# Fitting a minibinder to bacterial aspartate 1-decarboxylase

The binder covered a mixed surface of aspartate 1-decarboxylase: a helical patch of leucine, alanine and proline, a glycine-rich loop, and a neighboring loop and strands bearing positive charges.

Target sequence: MTEATRLFMYGKIHRATVTGADVDYVGSITVDPLLLAAAGIYPHTMVDVVNVTSGERIQTYVIEGPAGGGDICLNGAAAHKFRAGDLAIIMAYEQVPLSQLPGRVSRAVHVDGRNRLVFVDKHVTPSLDDLGRNSRLGEKYRSVPEAEKA

Starting binder, 85 residues: SDEEVKQRILELGRGEKSSNPQYTIPFYIALLEEDEDEEVIKMMVEILKKAGYDASEPEGMTKEELKEALEELLEELDEEEEEKQ

The two are predicted to dock like this:
């Protein structure tokens, strides 16, 4: 018997500027390896890519462009869903056993309009107990206290 | 791991074809803010020396001074590129 697993988003590149779209090339997304490294994403692994303007979502594999070139290029059929200048979110997932989720780190890479690093957010996955102490989950659904209803 | 990420960024920054300081400086600043790593400092010092700082000046800088000097250099590089366009 195997432990239950969940897809965990371990790394993303948030709102990067698409620099090119090449319909006639092999299906992939070309990404600056500096950004991949900061997000913990290995080349040749699968990512989801969302077009922020259109809401389109595709899945493809990553290849490296020149380091420090700032390239974000959609290749193959995916190129129909993106244009240079569009903002994209590139997200990587991994299958994680439930027991390994608490404390697991997710990295969000934030970039400027030239796809240069601005900062990396590191998010530590809380335990279910920690959600009660360290999150704002309950504040959205907090009912009005009984004394105020009177 | 954070160490694997740091080592990969340092490796990419040493690459001759792709070590554009306009793209690597932000990574070195971010890495230095997390940990005062000697190799990160060495890369930052090398960038400043190549940009014309006196040989001993960058080696005497604090973390904050290195960050500020590189941010100013980045602004200069951005301005030079804009003037050519």
């Amino acid at each position: 018997m195997t432990e239950a697993t969940r897809l965990f988003m371990y790394g993303k590149i948030h709102r990067a500027t698409v620099t090119g779209a090449d319909v006639d090339y092999v299906g992939s997304i070309t990404v600056d390896p500096l950004l991949l490294a900061a997000a913990g994403i290995y080349p040749h692994t699968m990512v989801d890519v969302v077009n922020v303007t259109s809401g389109e979502r595709i899945q493809t594999y990553v290849i490296e462009g020149p380091a420090g070139g700032g390239d974000i290029c959609l290749n193959g059929a995916a190129a129909h869903k993106f244009r240079a200048g569009d903002l994209a979110i590139i997200m990587a997932y991994e299958q994680v056993p439930l027991s390994q989720l608490p404390g697991r780190v997710s990295r969000a890479v934030h970039v400027d309009g030239r796809n240069r690093l601005v900062f990396v957010d590191k998010h530590v996955t809380p335990s279910l107990d920690d959600l009660g102490r360290n999150s704002r989950l309950g504040e959205k659904y907090r009912s009005v206290p009984e004394a105020e209803k009177a | 791991s954070d160490e694997e990420v740091k080592q990969r960024i340092l490796e990419l920054g040493r690459g001759e074809k792709s070590s554009n300081p306009q793209y690597t400086i932000p990574f070195y600043i971010a890495l230095l803010e997390e940990d005062e790593d000697e190799e990160v400092i060495k890369m930052m010092v090398e960038i400043l020396k190549k940009a014309g700082y006196d040989a001993s000046e960058p080696e005497g800088m604090t973390k904050e001074e290195l960050k500020e000097a590189l941010e100013e250099l980045l602004e200069e590089l951005d301005e030079e590129e804009e003037e050519k366009q």

In the starting model, the binder's first helix lay across target P33, L34 and A37, and its second reached L35, A38, L117 and the glycine loop, G68 to G70. Acidic binder residues paired with target R107, R114, R116 and K122.

All structures and outcomes here were computed, not measured, with each mutation's effect inferred from a model's assessment of the interface. Each design was compared with the template, the best design up to that point.

## A to Y at position 30

Tyrosine at 30 was predicted to boost binding. The alanine, in the binder's second helix, had only grazed target L117. The ring lay against L117 and V120, and the new side chain hydrogen-bonded to target R107, apparently filling unused space. This design became the template.

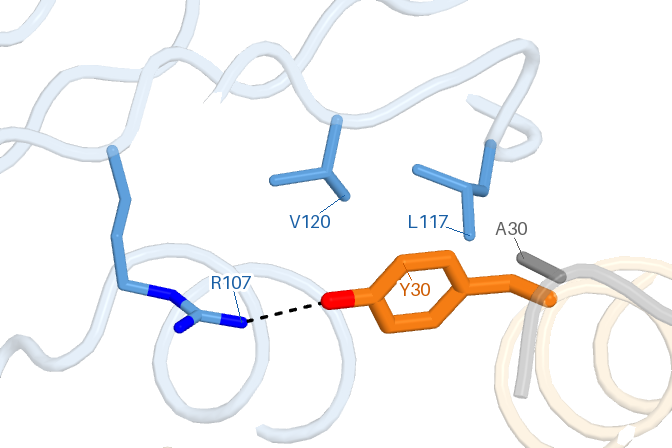
A to Y at position 30 near target R107, L117 and V120, with the old side chain gray, the new one orange and target residues blue. Only one of the repeated predictions is pictured each time, with dashes for its possible hydrogen bonds; the text follows the consensus of the predictions, so the two can differ.

## V to L at position 5, L to N at 12, Q to K at 22

With L5, N12 and K22, the binder was far less likely to bind, by the model. In the first helix, L5 traded target R107 for L34, A37 and A38, while polar N12 gave up leucine's packing on P33 and L34. K22 put a positive charge near target R114. Lost packing and repulsion could both have contributed.

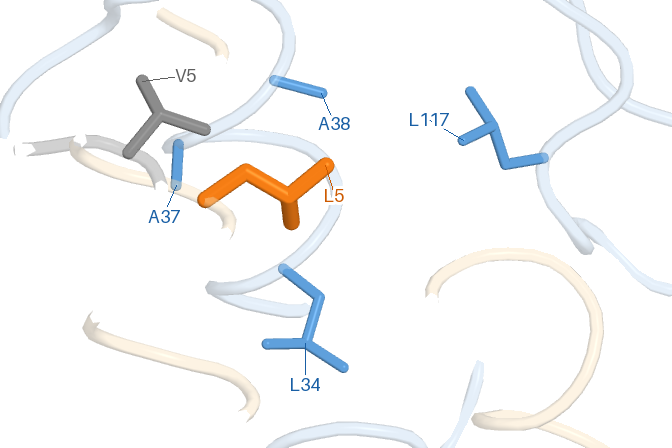
V to L at position 5, with the old binder laid onto the new pose, near target L34, A37, A38 and L117.

## V to I at position 5

Isoleucine at 5 left predicted binding about the same, and the template stayed. It kept valine's contact with target R107 and added G40. Binder Y30 lost its hydrogen bond to R107, suggesting that this bond was dispensable.

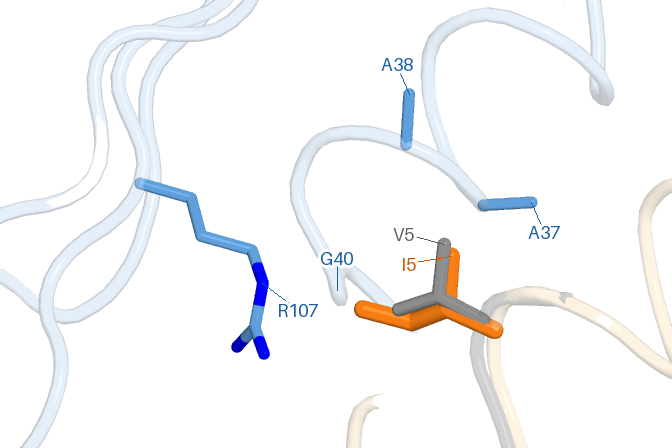
V to I at position 5 beside target A37, A38, G40 and R107.

## V to I at position 5, E to V at 16, T to L at 24

The predicted effect of I5, V16 and L24 together was positive. I5 still rested on target R107. In a binder loop, V16 reached target A67, where glutamate had made no steady contact, and L24 settled onto target L34, which threonine had only brushed. Binder Y23 also gained contact with target D32 and L34.

Since I5 alone had changed little, the other two nonpolar side chains probably mattered more, though neither was tested alone. All three entered the template.

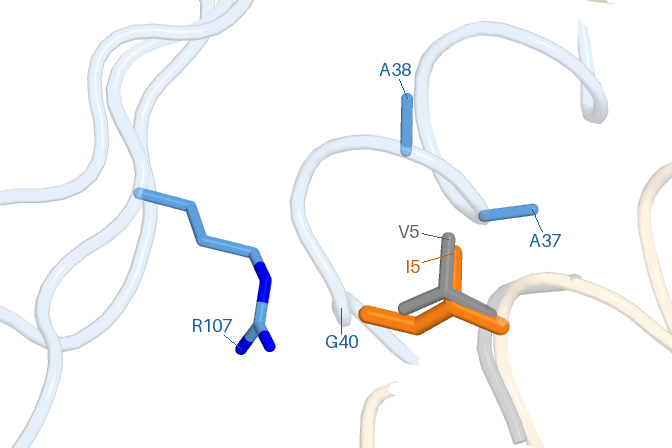
V to I at position 5, with target A37, A38, G40 and R107.

## E to L at position 4, R to K at 8, L to F at 24

Combining L4, K8 and F24 was predicted to weaken binding greatly. L4 lost glutamate's faint contact with target Y42, while F24 kept L34 and added G68. K8 still touched target A37 but lacked arginine's salt bridge to E64. That loss was a plausible contributor, and it showed that keeping a charge need not keep its pairing.

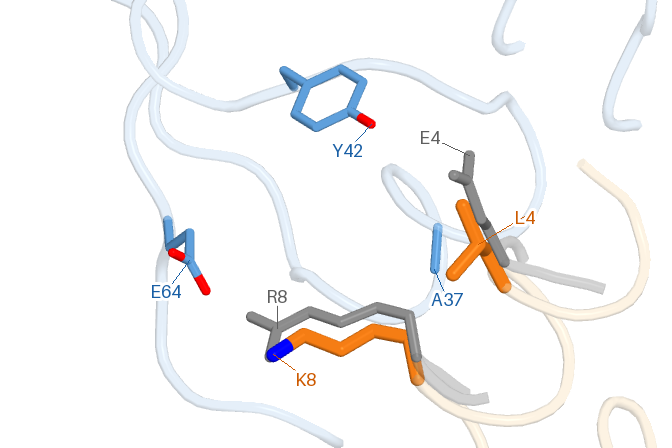
R to K at position 8 and E to L at position 4 near target A37, Y42 and E64.

## Y to L at position 30

Leucine at 30 was predicted to diminish binding. It touched target L117 and V120 just as tyrosine had, though binder I9 lost contact with target A38. The broad ring may have covered this surface better, but the contacts did not settle the reason.

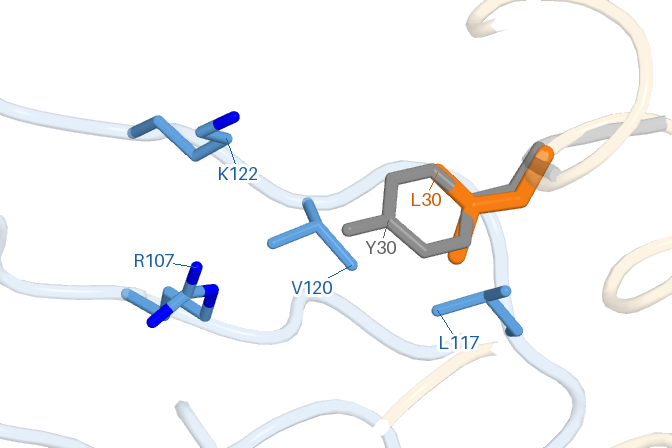
Y to L at position 30 among target R107, L117, V120 and K122.

## D to E at position 2, L to K at 12, F to A at 27

The model rated a binder with E2, K12 and A27 much less likely to bind. E2 preserved the salt bridges to target R107 and K122. K12 left target L34 and paired with E64, which binder R8 released. A27 barely reached target L117, whereas phenylalanine had covered L34, L35 and L117. The design had shed nonpolar contact while merely exchanging one salt bridge for another.

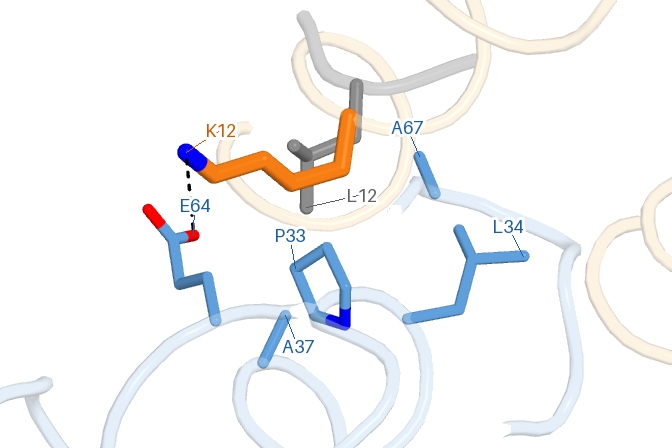
L to K at position 12 near target P33, L34, A37, E64 and A67.

## L to R at position 12, F to A at 27, Y to L at 30

For R12, A27 and L30, the predicted effect was strongly negative. Like lysine, R12 abandoned target L34 and took E64 from binder R8. A27 again left the leucine patch uncovered, and L30 kept target L117 but exchanged V120 for F119. L30 had been unfavorable alone; the costs of the other two could not be separated.

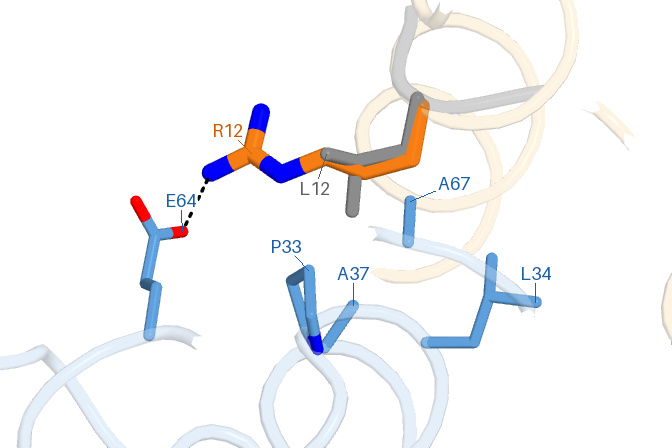
L to R at position 12 near target P33, L34, A37, E64 and A67.

## S to G at position 1

Glycine at 1 made no appreciable difference to predicted binding and was not kept. Both residues only skimmed target R107, so the binder's tip seemed to contribute little.

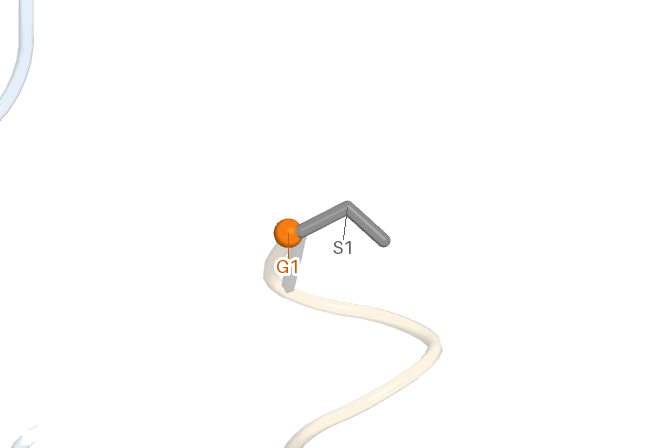
S to G at position 1, with no target residue close enough to be drawn.

## L to F at position 12

Phenylalanine at 12 made the design less likely to bind, by the model. The ring kept target P33 and L34 and added A37, but binder R8 lost both A37 and E64, and binder V16 lost A67. The extra bulk seemed to come at its neighbors' expense.

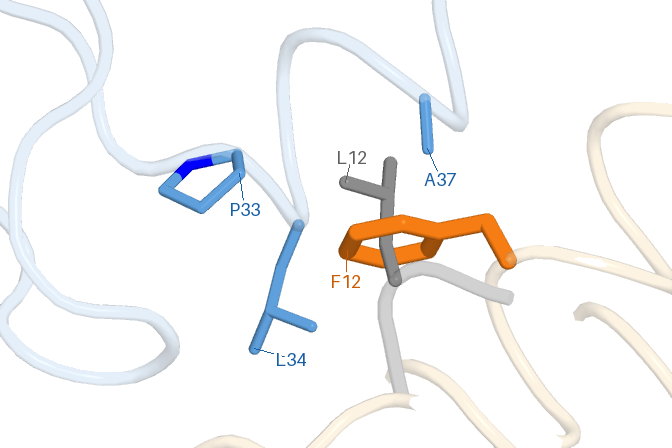
L to F at position 12, with the old binder laid onto the new pose, beside target P33, L34 and A37.

## L to M at position 12

Methionine at 12 was predicted to diminish binding sharply. It retained target P33 and L34 and reached A67, yet binder R8 again lost A37 and E64, and binder I9 lost A38. Being nonpolar was evidently not enough; leucine's compact, branched shape may have left room for R8.

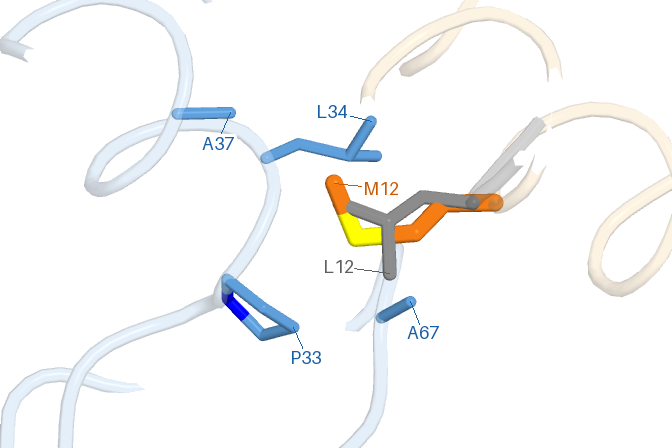
L to M at position 12 beside target P33, L34, A37 and A67.

## I to E at position 9, Y to H at 23, Y to R at 30

With E9, H23 and R30, predicted binding was far weaker, and the model could not place the binder reliably. In the template, I9 had touched target A38, Y30 had covered L117 and V120, and Y23 had spanned D32, L34, G68, G70, N115 and R116. Charging two nonpolar contacts while shrinking that ring was plausibly too disruptive, but no new contacts could be interpreted.

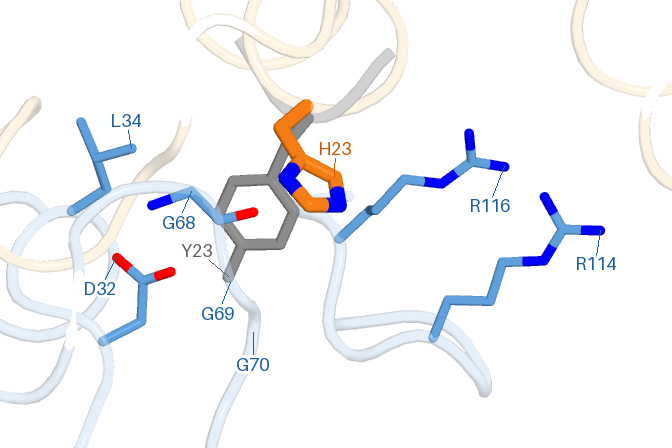
Y to H at position 23, with the variant laid onto the earlier pose, near target D32, L34, G68, G69, G70, R114 and R116.

## R to V at position 8

The predicted effect of valine at 8 was negative. It preserved contact with target A37 but could not form arginine's salt bridge with E64. This single mutation pointed more directly to the value of that pair.

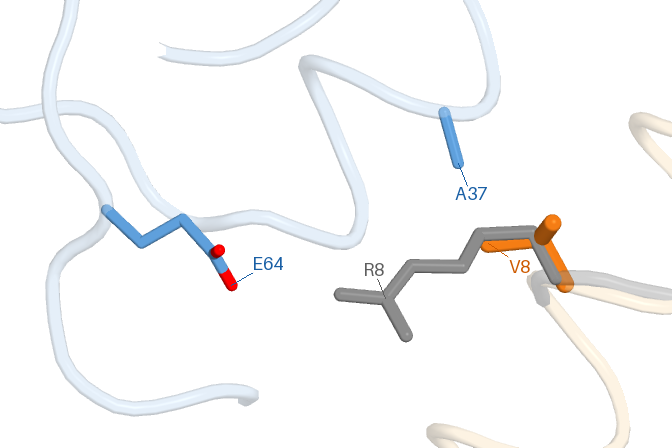
R to V at position 8 next to target A37 and E64.

## P to A at position 26

Alanine at 26 was predicted to weaken binding greatly. Proline, in the second helix, had rested on target L117, whereas alanine touched R116 instead. Losing L117 or altering the local backbone may have mattered, although this small contact change did not readily explain so large an effect.

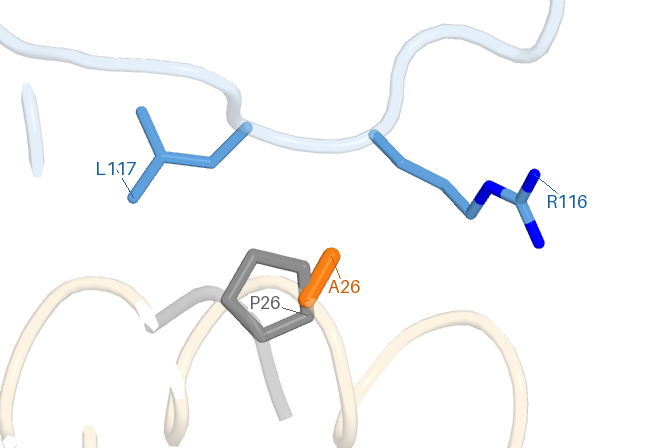
P to A at position 26 beside target R116 and L117.

## R to M at position 8

Methionine at 8 left the binder less likely to bind, by the model. Like valine, it touched target A37 and lost the bridge to E64. Length without charge was apparently no substitute for arginine.

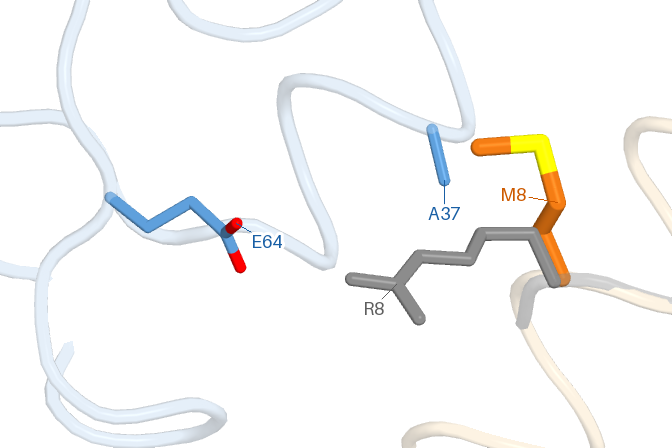
R to M at position 8 next to target A37 and E64.

## Q to A at position 22, P to S at 26, L to M at 74

Together, A22, S26 and M74 were predicted to strengthen binding. A22 and M74, like their predecessors, barely met the target near R116. S26 kept proline's contact with target L117, added R116 and hydrogen-bonded to the L117 backbone. Binder V16 also reached target G68, and Y30 regained its bond to R107.

Serine's hydroxyl offered something alanine had lacked, but its contribution was not isolated. All three mutations joined the template.

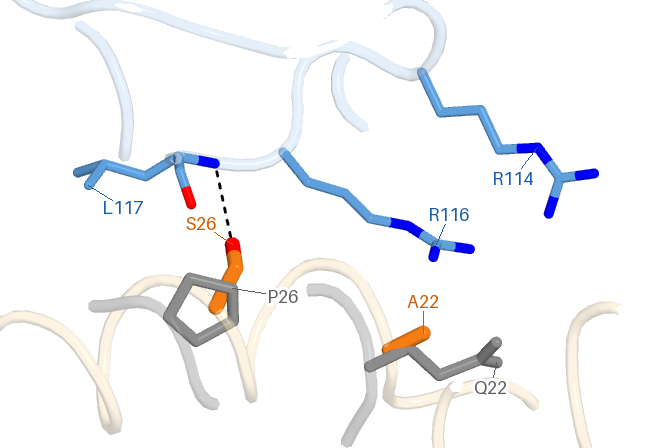
P to S at position 26 and Q to A at position 22 near target R114, R116 and L117.

## F to N at position 27, E to Q at 34, D to N at 78

The amides N27, Q34 and N78 had a strongly negative predicted effect, leaving no trustworthy binding arrangement. F27 had covered target L34, L35, A38 and L117. Binder E34 had paired with target K122, and D78, in the fifth helix, with R114 and R116. Removing the ring and both charges at once obscured which mattered most.

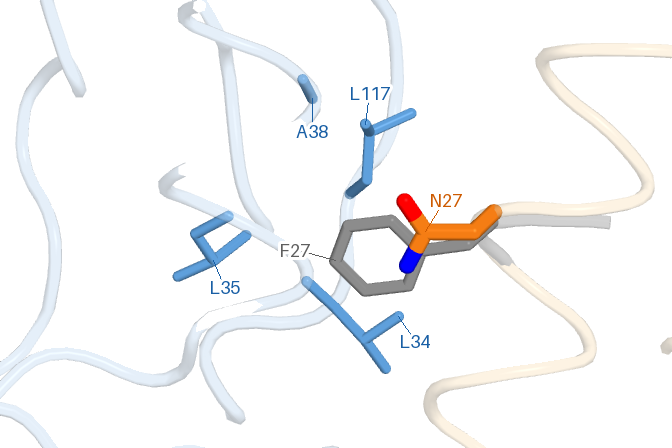
F to N at position 27 near target L34, L35, A38 and L117.

## E to D at position 36, E to P at 38, L74's replacement M to Q at 74

Predicted binding was essentially unchanged with D36, P38 and Q74, so the template stayed. Binder positions 36 and 38 made no steady target contact before or after. Q74 leaned on target R116 more than methionine had, while binder S26 lost its packing and hydrogen bond with L117. That cautioned against crediting the earlier gain to this bond alone.

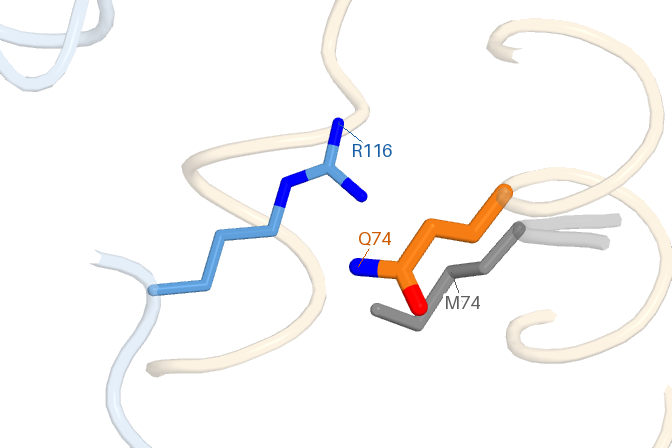
M to Q at position 74 beside target R116.

## Y to N at position 23, L to F at 24, F to W at 27

A design carrying N23, F24 and W27 was far less likely to bind, by the model. N23 hydrogen-bonded to target R116 and the G68 backbone but lost tyrosine's contacts with D32, L34, G70 and N115. F24 added target A67 and G68, both of which binder V16 lost. W27 extended to target V109 and V120, and binder R8 lost E64. The larger rings may have displaced useful contacts without making up for the missing tyrosine.

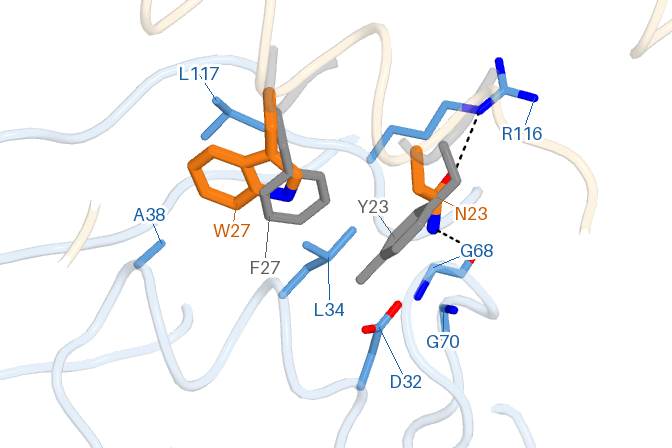
Y to N at position 23 and F to W at position 27 near target D32, L34, A38, G68, G70, R116 and L117.

## The resulting design and what the target wants

The best design was the template carrying I5, V16, A22, L24, S26, Y30 and M74. It had a confidently modelled interface and was predicted to be far more likely to bind than the starting design.

Final sequence: SDEEIKQRILELGRGVKSSNPAYLISFYIYLLEEDEDEEVIKMMVEILKKAGYDASEPEGMTKEELKEALEELMEELDEEEEEKQ

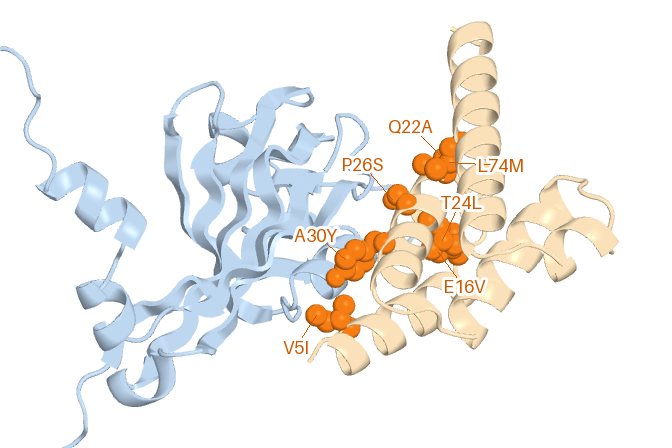
The whole final complex, with the target pale blue, the binder pale orange and side chains that differ from the start as orange spheres.

The predictions favored well-fitted nonpolar side chains over the target's helical patch and around L117. Single mutations supported leucine at binder position 12 against target P33 and L34, tyrosine at 30 against L117 and V120, and arginine at 8 paired with E64. Position 26 did well with proline, or with serine alongside other mutations, but poorly with alanine.

Evidence from combined mutations favored keeping the aromatic Y23 by the glycine loop and F27 over the leucines, with nonpolar I9, V16 and L24 around them. Acids at binder positions 2, 34 and 78 complemented the target's basic residues, though none was tested alone. Valine or isoleucine served at 5, and positions 1, 36, 38 and 74 appeared tolerant.

The predictions argued against replacing the central nonpolar and aromatic residues with small or charged ones, and against additional contacts that cost binder R8 its pairing with target E64.